Nanobody substitutions against a plant small ubiquitin-related modifier

The site on this small ubiquitin-related modifier (SUMO) from Streptophyta lies where a strand runs alongside a helix. It mixes nonpolar side chains with lysines, arginines and acids, so a binder must cover a greasy patch without stranding the charges around it.

Target sequence: MSGAAIGEEEKKSANDQSDHINLKVKSQDGNEVFFRIKRSTQLKKLMKAYCDRLSVNFNAIAFLFDDCRLKAEQTPDELEMEDGDEIDAMLHQTGGTTL

Starting nanobody (VHH): QVQLQESGGGLVQPGGSLRLSCAASGRTFSIYKASWFRQAPGKEREFVATADFLLDIEFYADSVQGRFTVSRDNAKNTVYLQMNSLKPEDTAVYYCAIEVRGGGGGREDYWGQGTQVTVSS

Structure prediction before any mutation:
């Protein structure tokens, strides 16, 4: 029973406001969820948390920022995101319109 | 085994503040994810906030963003919901839920019994 709290860190001591960013994720139906993450956090984690909340597959949703599709390995710092920026969550459509 | 006890609810005026507590009992565990939900009379239970302490991610419903904050005190095995700028629309029974480390493939989700928050003018 050596239940040491490995990885149990107080968020306060590492949580500098300049290190974190608030991002809004807006779905096609207008539902909005606000995330607070570190600027160095890979967006995969935000995408996974969002999809898990909706009980959908990770690949079911396309995330867009400035009309560009986000990639899982990108970070807010890499994309120069600012506090309060919006990410659009849209149902991913595989396959085009047939004419 | 883990048991949760919410407290800190009560009657408060609009614009006021409350801090809800969710004290977890049960030795030798770590809380790595905590969520708050609420249910108003005649409505379905709705999501309020989640903090994932392992991933260092928080997320909030639109209706509470900027007013509510989730935190924890590891020494007390307690999770908090700080509620500021309360509105009558925040009136509900508030529930906490936690996920504990050490559940293996069978993650263990535990729910409290709820605490009433009433915001009346």
């Amino acid at each position: 029973m050596s239940g040491a709290a490995i990885g149990e860190e107080e968020k306060k001591s590492a949580n500098d406001q300049s290190d974190h960013i608030n991002l809004k994720v807006k779905s096609q139906d207008g539902n909005e969820v606000f995330f607070r993450i570190k600027r160095s956090t890979q967006l995969k984690k935000l995408m996974k948390a969002y999809c898990d909340r909706l009980s959908v597959n990770f690949n079911a949703i396309a995330f867009l920022f400035d009309d560009c599709r986000l990639k899982a390995e990108q970070t807010p710092d890499e994309l120069e995101m600012e506090d309060g920026d919006e990410i659009d969550a849209m149902l991913h459509q595989t396959g085009g319109t047939t004419l | 085994q883990v048991q949760l006890q919410e407290s800190g609810g009560g009657l408060v005026q609009p614009g006021g503040s409350l801090r809800l507590s969710c004290a977890a009992s049960g030795r030798t565990f770590s809380i790595y994810k905590a969520s708050w939900f609420r249910q108003a009379p005649g409505k379905e239970r709705e999501f309020v906030a989640t903090a994932d302490f392992l991933l260092d991610i928080e997320f909030y419903a639109d209706s509470v963003q900027g007013r509510f904050t989730v935190s924890r005190d590891n020494a007390k095995n307690t999770v908090y919901l700080q509620m500021n700028s309360l509105k009558p629309e925040d009136t509900a029974v508030y529930y906490c839920a936690i996920e504990v480390r050490g559940g293996g493939g069978g993650r263990e989700d535990y729910w409290g019994q709820g605490t009433q928050v009433t915001v009346s003018s």

Numbering is sequential along each chain and follows no antibody scheme. All structures and binding changes here are computed by a structure prediction model, and none is measured.

At the start, the binder's CDR2, including L55 through F59, supplies most contacts. Binder E58 and framework Y60 form backbone hydrogen bonds with target R36 and F34, respectively. Each step is compared with the reference, the best design so far, which is initially the starting nanobody.

Step 1. With T28R in CDR1 and D56N in CDR2, the binder's predicted hold on the target loosens. T28 has no stable contact, whereas D56 makes a hydrogen bond to target H20 and a salt bridge to target K38. The variant cannot be placed reliably. Losing the acid beside K38 is a plausible cause, but the two substitutions are not tested separately. Neither is kept.

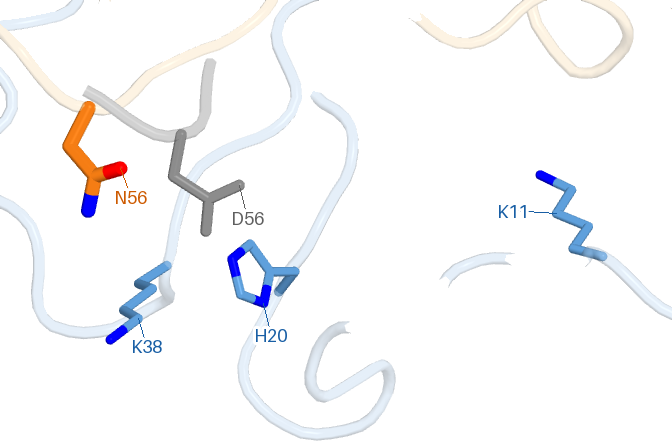
D56N near target K11, H20 and K38, with the old side chain gray, the new one orange and target residues blue. Here and below, any dashes link polar atoms that lie close in one sampled model; the text counts only contacts that most of the models share.

Step 2. It seems that L55Y, placed in the reference's CDR2, is inconsequential for predicted binding. Leucine rests against K45 on the target helix, and so does tyrosine. The larger ring finds no additional partner in this pose, and L55 stays.

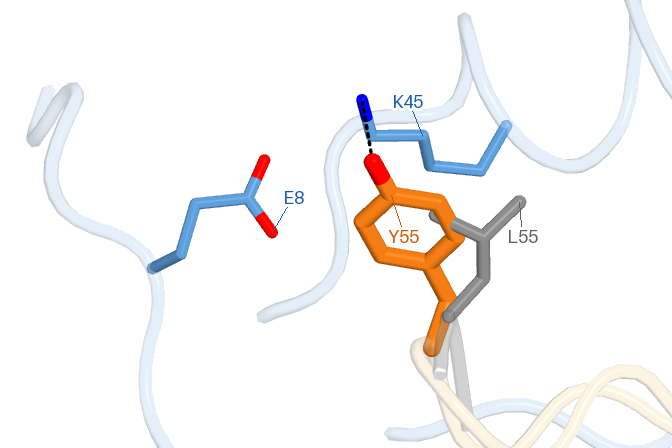
L55Y with target E8 and K45.

Step 3. E58F in CDR2 makes predicted binding weaker. The glutamate lies against target R36 while their backbones hydrogen-bond. Phenylalanine could in principle keep that bond, but no dependable pose emerges. A bulky, uncharged ring may suit this basic neighbor less well than an acid does. E58 is retained.

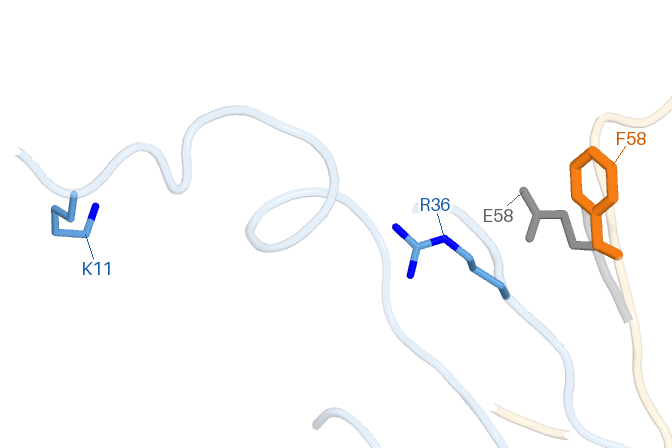
E58F with target K11 and R36.

Step 4. There is reason to expect that I31M in CDR1 makes binding neither stronger nor weaker. The modelled pose shifts, but neither isoleucine nor methionine touches the target consistently. The reference is unchanged.

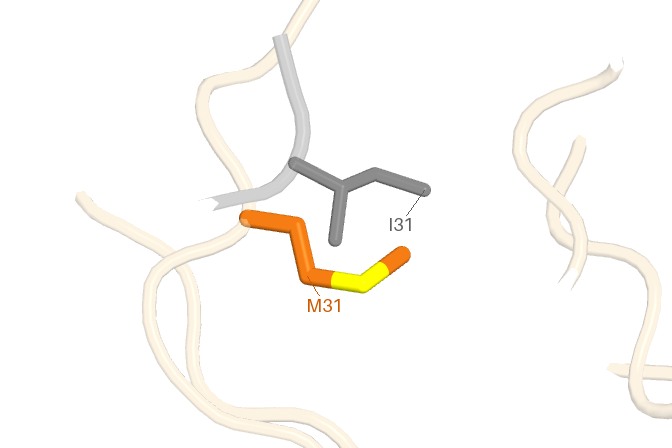
I31M, with no target residue close enough to be drawn.

Step 5. Relative to the reference, D56E and F59N in CDR2 together make the predicted interaction weaker. The first lengthens the acid that pairs with target K38. The second puts a polar amide in place of a ring that touches target V33, F35 and R53. The variant has no trustworthy pose, and either a misplaced charge or lost nonpolar contact could be responsible. Both are dropped.

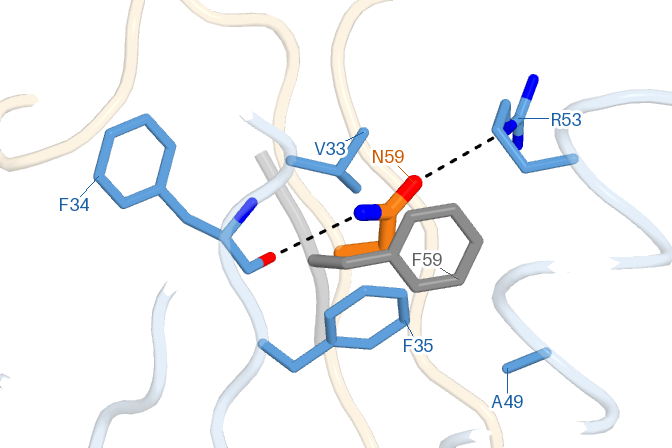
F59N with target V33, F34, F35, A49 and R53.

Step 6. With F59V, the modelled hold on the target tightens. Where phenylalanine reaches target V33, F35 and R53, valine touches only F35, so added contact does not explain the gain. A compact, beta-branched residue favors strand geometry and may let the neighboring backbone sit better along the target strand. V59 enters the reference.

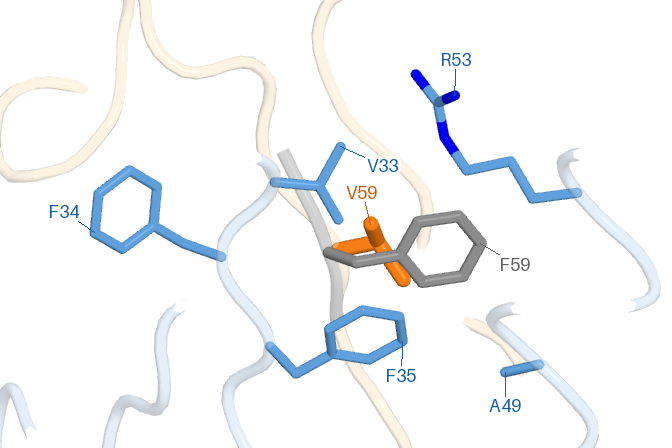
F59V with target V33, F34, F35, A49 and R53.

Step 7. V59P appears highly unfavorable to predicted binding. Valine contacts target F35, while the proline variant has no credible placement. Proline lacks a backbone NH and restricts the chain, which probably distorts the stretch between binder E58 and Y60, both hydrogen-bonded to the target backbone. V59 stays.

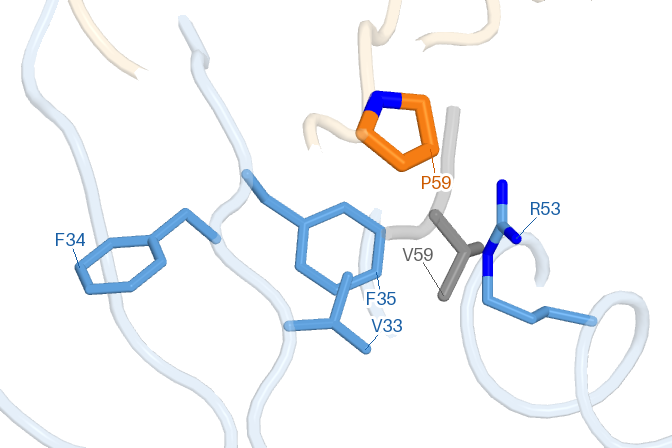
V59P with target V33, F34, F35 and R53.

Step 8. I57V in CDR2 makes predicted binding much stronger. Isoleucine sits between strand and helix, against target F35, I37 and K45. Valine keeps these contacts and adds target A49, while binder V59 now reaches target V33. Removing one methylene group seems to let the loop settle more closely into a shallow nonpolar groove. V57 is carried forward.

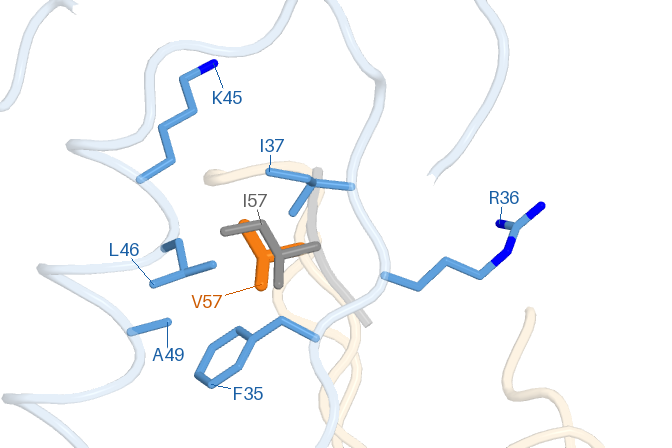
I57V with target F35, R36, I37, K45, L46 and A49.

Step 9. There is reason to expect that L55K with V57A makes binding much weaker. In the reference, L55 now lies against target K45, K48 and A49, and V57 occupies the groove. The variant yields no reliable pose. Lysine would bring a positive charge beside two target lysines, and alanine would leave the groove underfilled, but their effects cannot be separated. Neither is adopted.

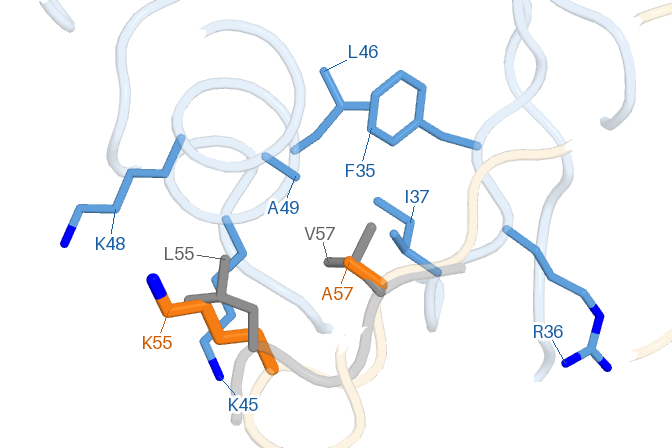
V57A and L55K laid onto the earlier design's pose, with target F35, I37, K45, K48 and A49 among the residues drawn.

Step 10. Relative to the reference, E58D leaves the predicted interaction about the same. Glutamate by now forms a salt bridge with target R36, besides lying against it and sharing the backbone hydrogen bond. The shorter aspartate keeps only the backbone bond, so the direct side-chain contacts look dispensable, at least while an acid remains nearby. E58 stays.

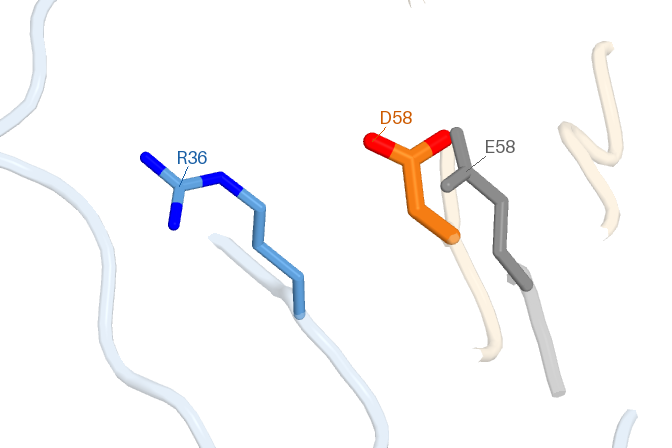
E58D beside target R36.

Step 11. With E58G, the predicted hold loosens. The backbone bond to target R36 survives, but the salt bridge and side-chain contact go, and binder V59 loses touch with target V33. Since aspartate is tolerated and phenylalanine is not, negative charge near R36 may help even without a direct bridge. Glycine may also make the strand too flexible. The reference keeps E58.

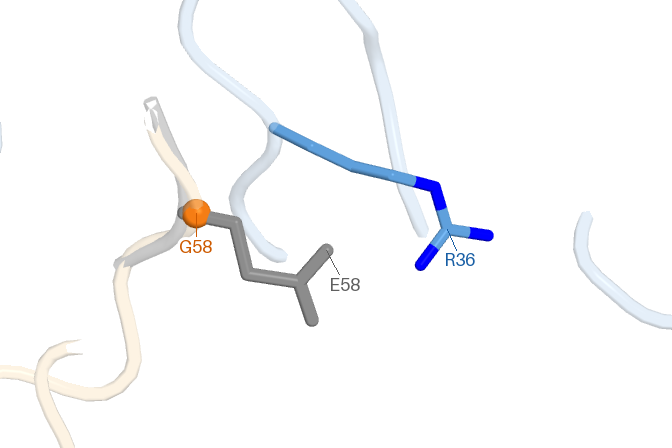
E58G beside target R36.

Step 12. V57Q, placed in the reference, looks strongly unfavorable to predicted binding. Valine nests among target F35, I37, K45 and A49, whereas the glutamine variant cannot be positioned with confidence. A longer side chain with a polar amide is probably a poor match for this groove in both size and chemistry. V57 remains.

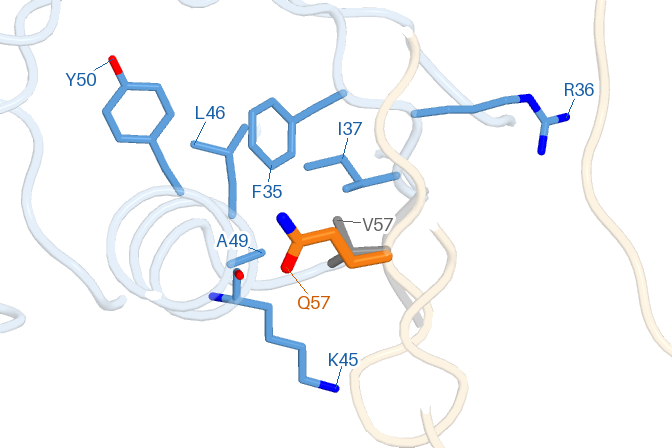
V57Q laid onto the earlier design's pose, with target F35, I37, K45, L46, A49 and Y50 among the residues drawn.

Step 13. L55Y makes predicted binding stronger. Tyrosine keeps leucine's contacts with target K45, K48 and A49 and extends to target D52, which also gains a salt bridge from R107 in the binder's CDR3. The same substitution is neutral in step 2, so V57 and V59 appear to have brought this position to where a ring can lie along the helix. Y55 joins the reference.

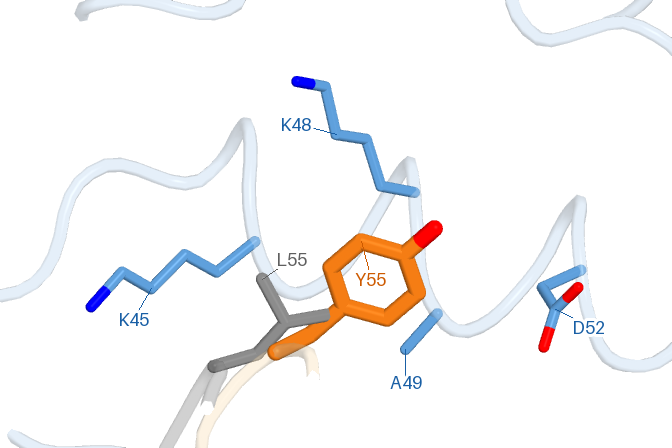
L55Y with target K45, K48, A49 and D52.

Step 14. There is reason to expect that V59F, restoring the original residue, makes binding much weaker. Phenylalanine keeps valine's contacts with target V33 and F35 and adds R53, but binder E58 no longer lies against target R36. Together with step 6, this suggests that the ring's bulk disturbs the fit along the strand, outweighing its extra reach. V59 is retained.

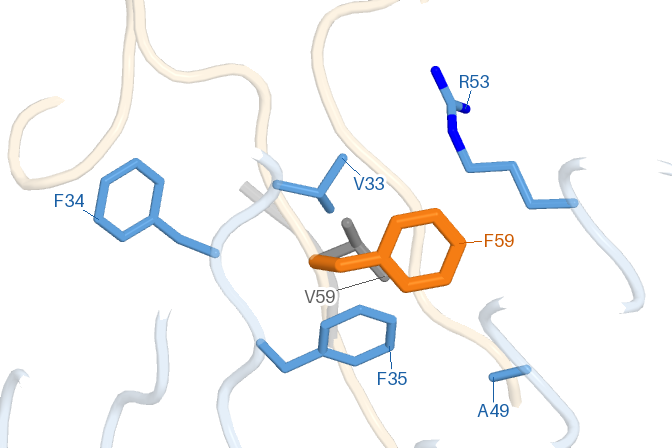
V59F with target V33, F34, F35, A49 and R53.

Step 15. Relative to the reference, R107K in CDR3 makes the predicted interaction neither stronger nor weaker. Both residues form a salt bridge with target D52, suggesting that either positive group will serve. R107 stays.

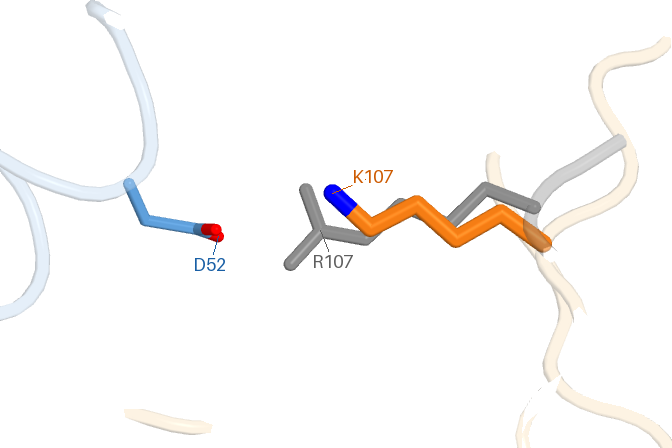
R107K beside target D52.

Step 16. With I31M in CDR1 and G103S in CDR3, the predicted hold tightens. Neither position has a lasting target contact before or after. The only new neighbor is a like charge, binder E99 near target D52, so the contacts do not explain the gain. I31M alone is neutral in step 4, but in a different reference, so neither substitution can take the credit. Both are kept.

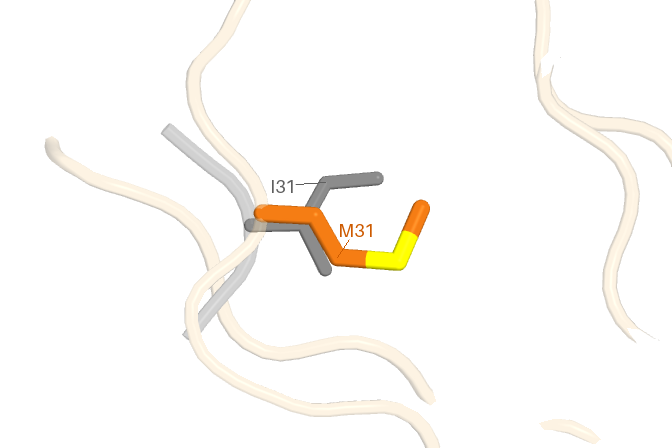
I31M, with no target residue near enough to appear.

The best design overall carries I31M, L55Y, V57 from I57V, V59 from F59V, and G103S. Its interface is modelled with confidence, and its predicted binding is much stronger than that of the starting nanobody.

Final sequence: QVQLQESGGGLVQPGGSLRLSCAASGRTFSMYKASWFRQAPGKEREFVATADFLYDVEVYADSVQGRFTVSRDNAKNTVYLQMNSLKPEDTAVYYCAIEVRGSGGGREDYWGQGTQVTVSS

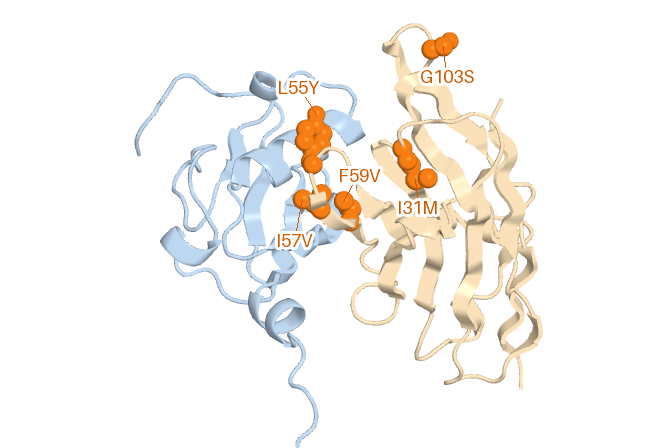
The final complex, with the target pale blue, the binder pale orange and side chains that differ from the start as orange spheres.

The predictions favor a binder that pairs with the target strand, through backbone hydrogen bonds from binder E58 and Y60 to target R36 and F34. On either side of E58 they favor compact, branched, nonpolar residues: V57 against target F35, I37 and K45, and V59 against target V33 and F35. Position 58 does best with an acid, either glutamate or aspartate. Once both valines are present, tyrosine at 55 suits the target helix from K45 to D52.

Around this core, binder F47 touches target R53, and binder D62 and Q65 touch target F34. Target D52 takes salt bridges from binder K33 and from arginine or lysine at 107. Binder D52 and E99 also sit near that acid, and binder D62 near target E32, but relieving these like-charge pairs is untested.

The predictions disfavor glutamine or the bulkier isoleucine at 57, phenylalanine or proline at 59, and phenylalanine or glycine at 58. Changes to binder D56, along with T28R, L55K, V57A and F59N, fare poorly only in pairs, so they warrant caution without being individually ruled out.